The target was the prophage maintenance system killer protein from Enterococcus.

Target sequence: MTIYLTAKDIIRTNAKVISRFSEGETIGVKEAHSLDMTIKQPSQAVFEKELYPTIYDKASILVINLVTKRPFHNGNKRTAFVAKITFLELNGYTTSFSQQEAIHFILDITVIDTPTT

Starting nanobody, numbered sequentially rather than by an antibody scheme: QVQLQESGGGLVAAGGSLRLSCAASGNTSSIAGMGWYRQAPGKERELVASISIVGRTYYADSVKGRFTISRDNAKNTVYLAMASLKPEDTAVYYCAADEAPLSVVILPILDQWDYWGQGTQVTVSS

The two are predicted to dock like this:
């Protein structure tokens, strides 16, 4: 059974990311409809067949939507990175990077658009 | 609100073992991540271990192989089993909990845990 992130989970993630790395930037949802769609798409099914059947597929569409639809005022890319790693870990996958590597990715995320981790 | 209560601290000889417990009470269904921090006199607070709601764990390098974090979700309790204790493990140990289901690697980086315990002293004598 897949464990999905809720809107509340992702909103809290955005707030923590901004507070830690971008203090002073506006926290919160800019486009609530966009966030709702972002959260629901990984579990979407047509005729009871999932459109995103693997955990990797689900993580990928979650990240793509956060980055491209930008439902938050700020920190959409950083939120997407943290949400990806969190989603993967909740569903049985581990990451191969250190905390220092994670810090560097988060700080640089606006320059790097195609992380594999 | 959630309240955290640590127990199990004390004095132990070097090479010994100790088991810390942290019981959560209040709105415990909101808790996702839990962890242990420690602070020795004159030093900054540091992460010891973290554990996710699904049991994924992360350890500081200084304690890998000697300490084990675990949780009992039915009892809303997190544990830290400490073995092969050294004098440098002497510190006040703090339980922390968070409502966001963040990665065990990432949550300590953000270091914005929602709840903290009062701390329990661990003293390792040489």
């Amino acid at each position: 059974m897949t464990i999905y992130l809720t809107a509340k989970d992702i909103i809290r993630t955005n707030a923590k990311v901004i507070s830690r790395f971008s203090e002073g930037e506006t926290i919160g949802v800019k486009e609530a409809h966009s966030l709702d769609m972002t959260i629901k798409q990984p579990s979407q099914a047509v005729f009871e067949k999932e459109l995103y059947p693997t955990i990797y597929d689900k993580a990928s569409i979650l990240v793509i939507n956060l980055v491209t639809k930008r439902p938050f005022h700020n920190g959409n890319k950083r939120t997407a990175f943290v949400a990806k790693i969190t989603f993967l870990e909740l569903n049985g996958y581990t990451t191969s990077f250190s905390q220092q590597e994670a810090i560097h990715f988060i700080l640089d995320i606006t320059v790097i658009d195609t992380p594999t981790t | 609100q959630v309240q955290l209560q640590e127990s199990g601290g004390g004095l132990v000889a070097a090479g010994g073992s100790l088991r810390l417990s942290c019981a959560a009470s209040g709105n415990t269904s909101s808790i996702a991540g839990m962890g242990w921090y420690r602070q020795a006199p004159g030093k900054e607070r540091e992460l010891v271990a973290s554990i996710s709601i699904v049991g994924r764990t992360y350890y500081a390098d200084s304690v890998k192989g000697r300490f084990t974090i675990s949780r009992d979700n039915a009892k809303n309790t997190v544990y830290l089993a400490m073995a092969s204790l050294k004098p440098e493990d002497t510190a006040v140990y703090y339980c922390a909990a968070d409502e966001a289901p963040l990665s065990v690697v990432i949550l300590p980086i953000l270091d914005q845990w929602d709840y903290w315990g009062q701390g329990t002293q661990v003293t390792v004598s040489s």

All structures and outcomes here were computed, so a gain or loss describes the predicted quality of the interface and has not been tested by experiment.

The first trial made the mutation I109V in the binder's CDR3. The isoleucine lay against target Q99 and I103, and its backbone hydrogen-bonded to target R20. In silico the variant was level with the starting design, which remained the template. Valine kept the same contacts, suggesting that the extra carbon of isoleucine was dispensable. Nearby, binder V105 and I106 reached target F97, while binder Y58 and V105 lost their hydrogen bonds to target Q99.

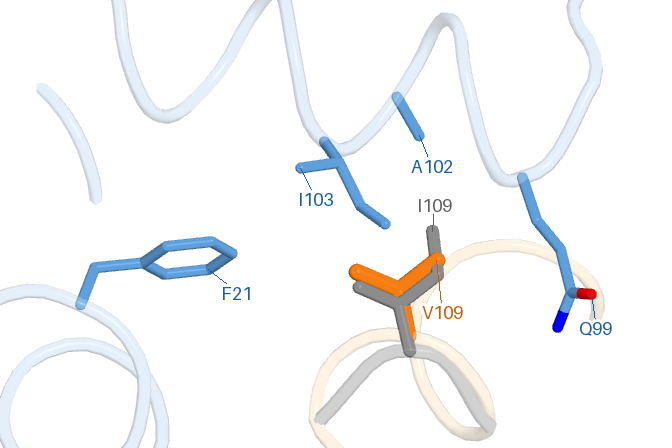
I109V beside target F21, Q99, A102 and I103, with the old side chain gray, the new one orange and target residues blue. Throughout, dashed lines are the polar contacts of just the one model drawn; some don't hold up in repeat predictions, and the text doesn't count them.

Trial 2 was S103W, also in CDR3. The serine touched target I85 and formed hydrogen bonds to target E89 and, through its backbone, to target T86. The predicted loss was large. The tryptophan variant could not be placed on the target with confidence, so its contacts could not be read. Most likely, a position held so close to a helix had no room for an indole ring.

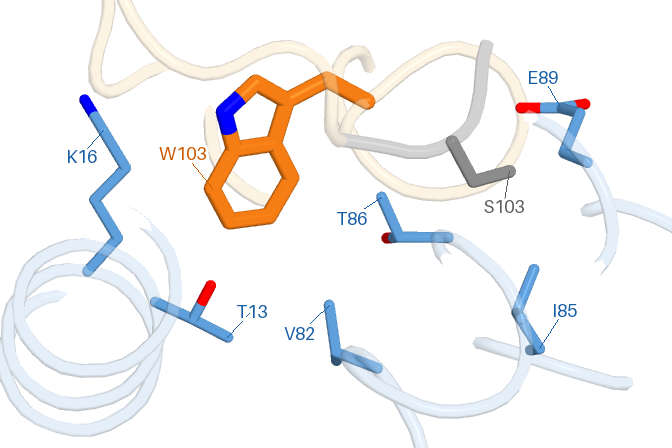
S103W with target V82, I85, T86 and E89.

Trial 3 combined V105N+D114Q in CDR3. V105 rested on target Q99 and made a backbone hydrogen bond to it, while D114 formed a salt bridge with target K16. The prediction was essentially unchanged, and the template stayed. N105 hydrogen-bonded to target E89 and T95, whereas Q114 had no stable partner. The new bonds may have offset the lost ones, or neither position mattered much.

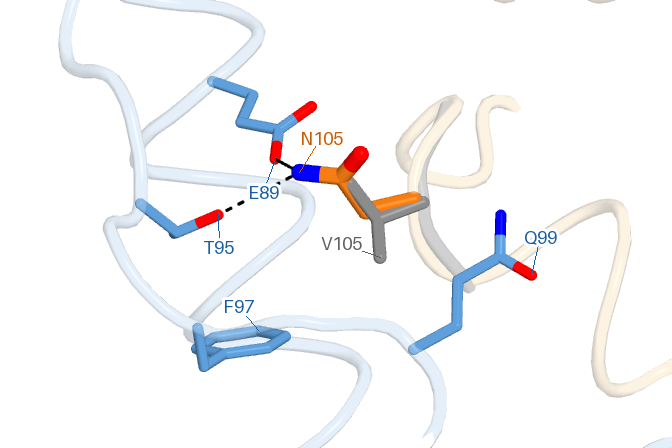
V105N with target E89, T95, F97 and Q99.

In trial 4, V104A shortened a CDR3 residue whose only contact was a backbone hydrogen bond to target E89. This design outperformed the template in silico and replaced it. Alanine kept the bond, which needs no particular side chain. Around it, binder S103 shifted from target I85 toward E89, binder I106 reached target I85 and binder Q112 reached target S19, although binder L102 loosened from target T13 and K16. Removing an unused branched side chain may have let the loop settle more comfortably.

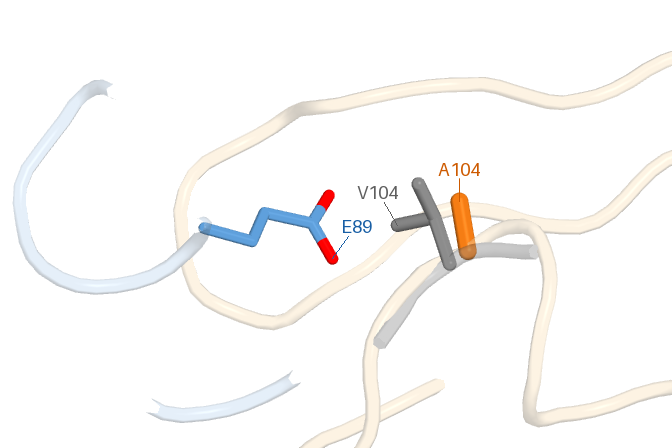
V104A next to target E89.

Trial 5 tested D98L in CDR3, where the aspartate lay against target K16 and formed a salt bridge with it. The result was a predicted loss, and the mutation was dropped. Leucine still touched the lysine but could not pair with its charge, and binder Q112 lost contact with target S19 and R20. Nonpolar contact was apparently a poor substitute for a carboxylate beside this amine.

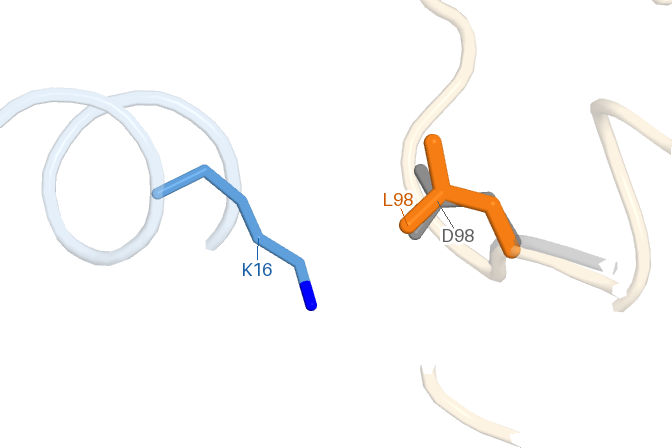
D98L next to target K16.

Trial 6 paired D98E+L110S, altering both that partner of target K16 and a CDR3 leucine that sat on target V17 and F21. The pair underperformed the template by a wide margin in silico. E98 formed salt bridges with both target R12 and K16, but S110 made no lasting contact, and the backbone bond from binder I109 to target R20 disappeared. Since the charge at 98 was preserved, the loss of leucine from a hydrophobic patch was the likelier cause, though this trial did not separate the two.

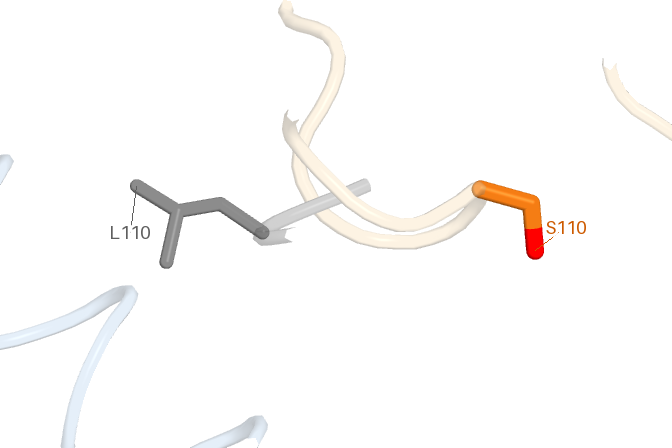
L110S, with the old binder laid onto the new pose and no target residue near enough to draw.

Trial 7 moved to CDR2 with R56H. The arginine touched target E89 and T94 and hydrogen-bonded to the backbone of target G92, in a loop. The computed outcome was about even, so arginine was retained. Histidine kept only the contact with E89, which suggested that reaching this target loop contributed little.

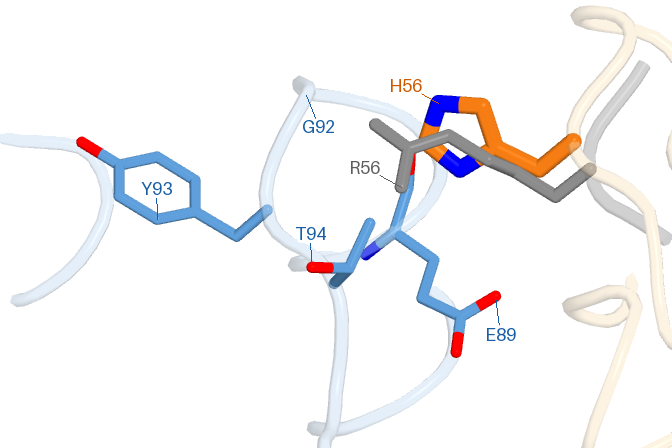
R56H with target E89, G92, Y93 and T94.

Trial 8 introduced V105L+Q112V in CDR3. V105 touched target Q99, and Q112 lay along target K16, S19 and R20, with a backbone hydrogen bond to K16. In silico, the double mutant underperformed. L105 still met Q99, and V112 kept its contacts with K16 but no longer reached S19 or R20. A short nonpolar side chain may have suited that polar stretch of helix less well than glutamine, although the leucine could also have contributed.

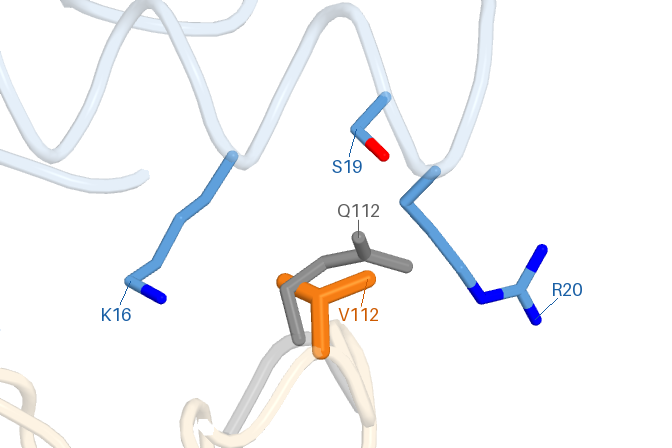
Q112V with target K16, S19 and R20.

Trial 9 was L110W+Q112R, replacing the leucine on target V17 and F21 and the glutamine along target K16, S19 and R20. It brought a predicted loss, and neither mutation was kept. W110 spread across target K16, V17, R20 and F21, while R112 retained only the backbone bond to K16. The arginine placed a positive charge near two basic target residues, and the tryptophan may have been too bulky. Either could have outweighed the broader contact.

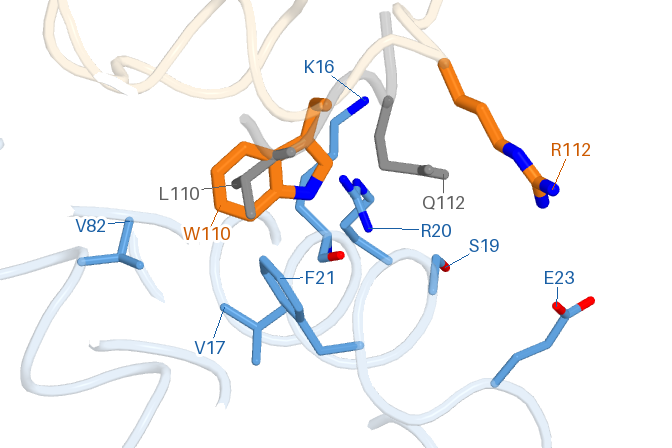
L110W+Q112R with target K16, V17, S19, R20 and F21.

In trial 10, the single mutation L110K replaced the same leucine on target V17 and F21. The variant fell far below the template in silico. Lysine found no consistent partner, the binder shifted on the target, and binder I109 again lost its backbone bond to target R20. A charged amine was probably unwelcome on a hydrophobic patch flanked by target K16 and R20. Together with the serine variant, this pointed to position 110 as a nonpolar anchor.

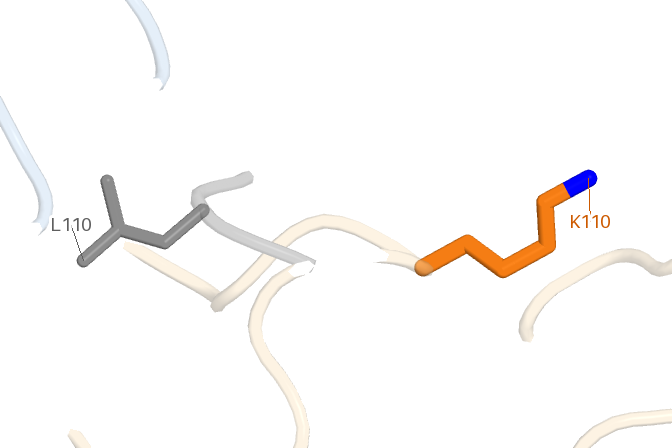
L110K, shown by laying the old binder onto the new pose, with no target residue close enough to appear.

Trial 11 combined S103A+I106M in CDR3. In the current template, S103 touched target E89, and binder I106 lay on target V82 and I85. The pair gave a predicted gain and joined V104A in the new template. A103 fitted against target I85 and E89 and made a backbone hydrogen bond to target T86. M106 kept V82 and I85 and extended to the target's own I106. A methyl group plausibly suited the tight spot against the helix, while flexible methionine reached farther over nonpolar surface, but neither mutation was tested alone.

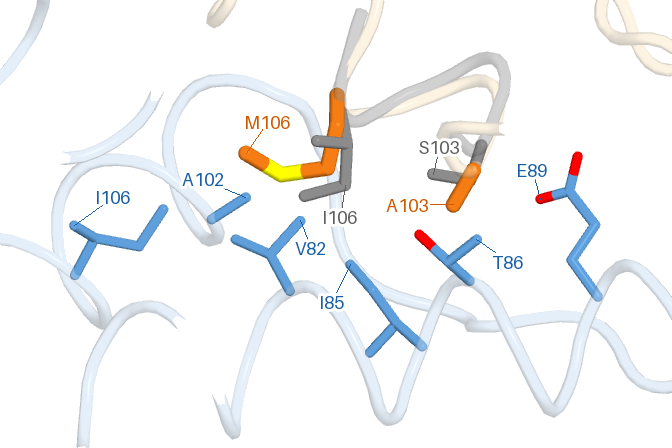
S103A+I106M with target V82, I85, T86, E89, A102 and I106.

Trial 12 joined I53L in CDR2 with A100K in CDR3. I53 only grazed target L90, and A100 sat against target R12 and K16. A large predicted loss followed, leaving the template as it was. L53 made fuller contact with L90, K100 lay along target K8, D9 and R12, and binder E99 no longer rested against R12. Adding a long cation to this mostly basic surface seemed the more probable cause, though I53L could not be excluded.

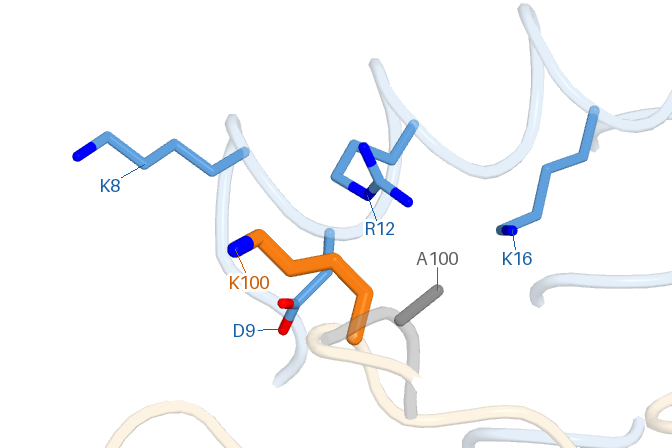
A100K with target K8, D9, R12 and K16.

Trial 13 returned to I109V, now in a template where the isoleucine touched target F21 as well as Q99 and I103, with its backbone still bonded to target R20. This time the mutation outperformed the template in silico and was carried forward. Valine gave up F21 and kept the rest. Elsewhere, binder Y58 gained a hydrogen bond to the backbone of target Q99, the backbone of binder E99 bonded to target R12, and binder A103 touched target T86. The smaller side chain may have let the remodelled loop seat better. A mutation that had been neutral in trial 1 thus depended on its surroundings.

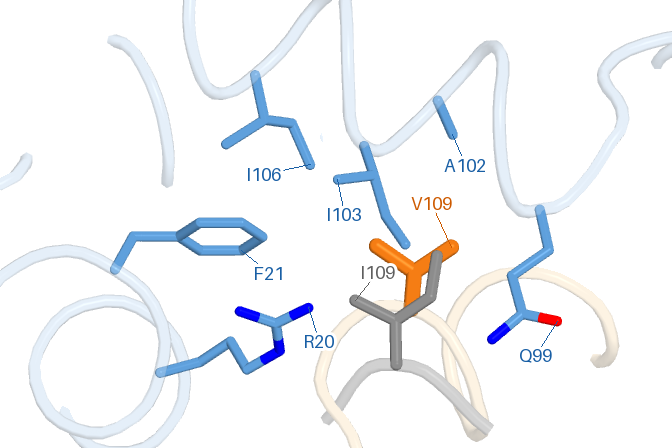
I109V with target R20, F21, Q99, I103 and I106.

Trial 14 tried V109L at the same site, between target Q99 and I103 and with the backbone bond to target R20. The design underperformed heavily in silico. Leucine made the same contacts as valine, so these did not explain the result. Farther away, hydrogen bonds were lost from binder R56, Y58 and E99 to target G92, Q99 and R12, respectively. Valine and isoleucine both branch at the beta carbon, and leucine's different shape may have displaced the loop.

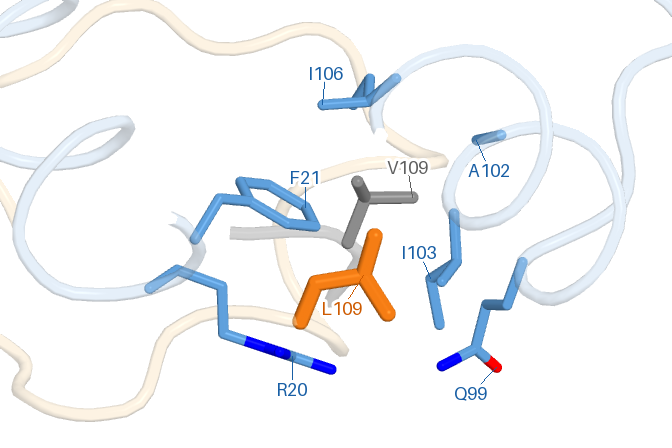
V109L with target R20, F21, Q99, I103 and I106.

Trial 15 was M106W, at a methionine that now lay on target F81, V82 and I85. The outcome was a predicted loss, so methionine stayed. Tryptophan kept those partners, added target A102 and I106, and hydrogen-bonded to the backbone of target V82. However, binder L110 lost touch with V82, and backbone bonds from binder E99 to target R12 and from binder P108 to target Q99 disappeared. The rigid ring seemed to gain its own contacts at the expense of the rest of the loop.

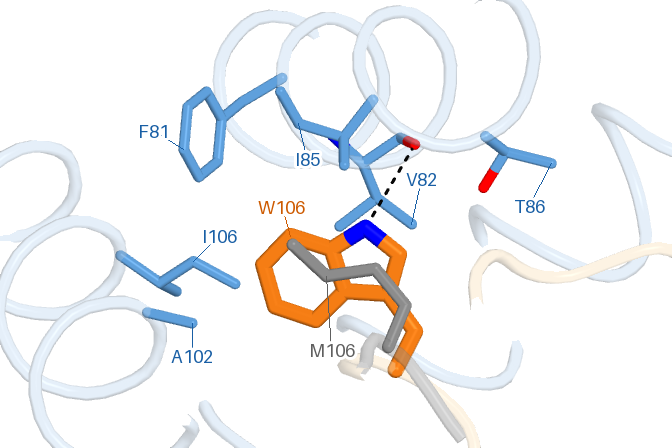
M106W with target F81, V82, I85, A102 and I106.

Trial 16 made A103N+Q112Y. A103 was nestled against target I85, T86 and E89, with a backbone bond to T86, and Q112 touched target K16 and S19, with a backbone bond to K16. The predicted loss was severe. N103 stayed on I85 and E89 but lost T86 entirely, while Y112 held K16 and lost S19. The backbone bonds made by binder E99 and P108 also broke. Crowding at 103 was a plausible cause, but the tyrosine's share was unknown.

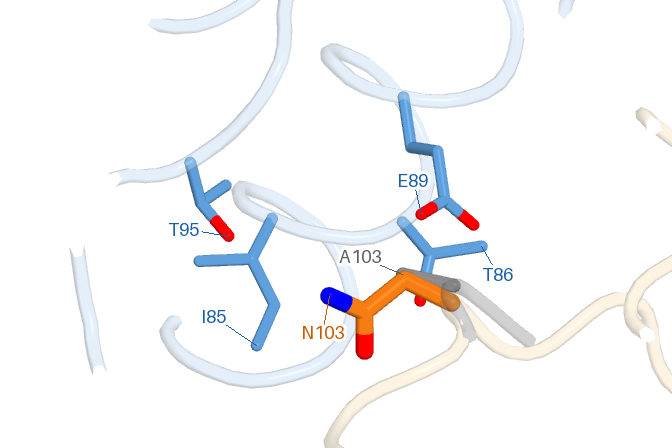
A103N with target I85, T86, E89 and T95.

In trial 17, L102W enlarged a CDR3 residue that made only faint contact with target T13, K16, V82 and T86. It underperformed the template sharply in silico. Tryptophan hydrogen-bonded to T13 and pressed against K16, but binder E99 lost its backbone bond and close contact with target R12, and binder A100 came away from K16. Although the leucine's light contacts had suggested spare room, the ring probably pushed its neighbors off the helix.

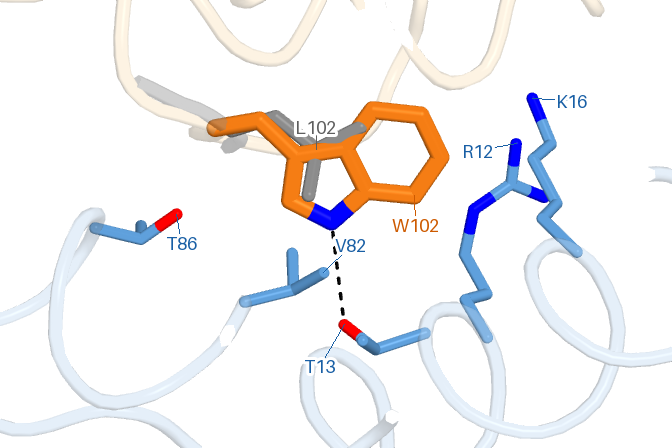
L102W with target R12, T13, K16, V82 and T86.

Trial 18 tested A103N alone, at the alanine set against target I85, T86 and E89. It produced a large predicted loss and was not kept. Asparagine again lost both the contact and the backbone bond with T86, and binder M106 slipped away from target F81. This mutation was therefore enough for a loss like that in trial 16. With serine and alanine accommodated, and asparagine and tryptophan not, size was the simplest explanation.

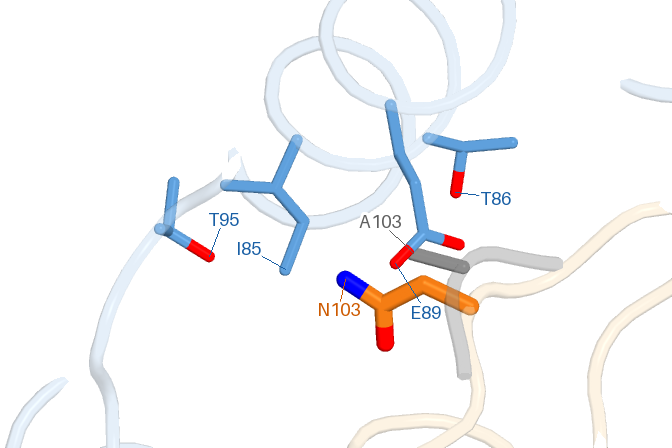
A103N, as a single mutation, with target I85, T86, E89 and T95.

The best design overall came from trial 13 and carried S103A+V104A+I106M+I109V. It far outperformed the starting nanobody in silico, and its interface was predicted with confidence.

Final sequence: QVQLQESGGGLVAAGGSLRLSCAASGNTSSIAGMGWYRQAPGKERELVASISIVGRTYYADSVKGRFTISRDNAKNTVYLAMASLKPEDTAVYYCAADEAPLAAVMLPVLDQWDYWGQGTQVTVSS

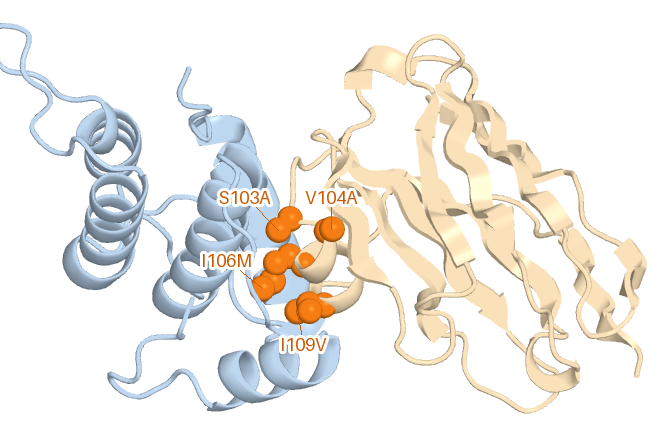
The final complex, with the target pale blue, the binder pale orange and side chains that differ from the start as orange spheres.

Taken together, the predictions favored a CDR3 that lay close against the target's helices, with small residues where its backbone made hydrogen bonds. Binder position 103 needed a very small side chain against target I85, T86 and E89, and alanine did better than valine at 104. The nonpolar contacts were best served by moderate sizes: methionine at 106 on target F81, V82 and I85, valine at 109 against target Q99 and I103, and leucine at 110 by target V17 and V82. Facing target R12 and K16, the favored design kept acidic residues at binder 98 and 99, alanine at 100 and glutamine at 112. Binder positions 56, 105 and 114 appeared more forgiving.

The predictions disfavored larger residues at 103, leucine at 98 or 109, and a charged or polar residue at 110. Less certainly, because those mutations came in pairs, they also argued against positive charge at 100 or 112. Every design that introduced tryptophan, whether at 102, 103, 106 or 110, underperformed in silico, even when the ring added contacts. What the models favored on this target was a side chain that fitted its place and let the rest of the loop stay seated.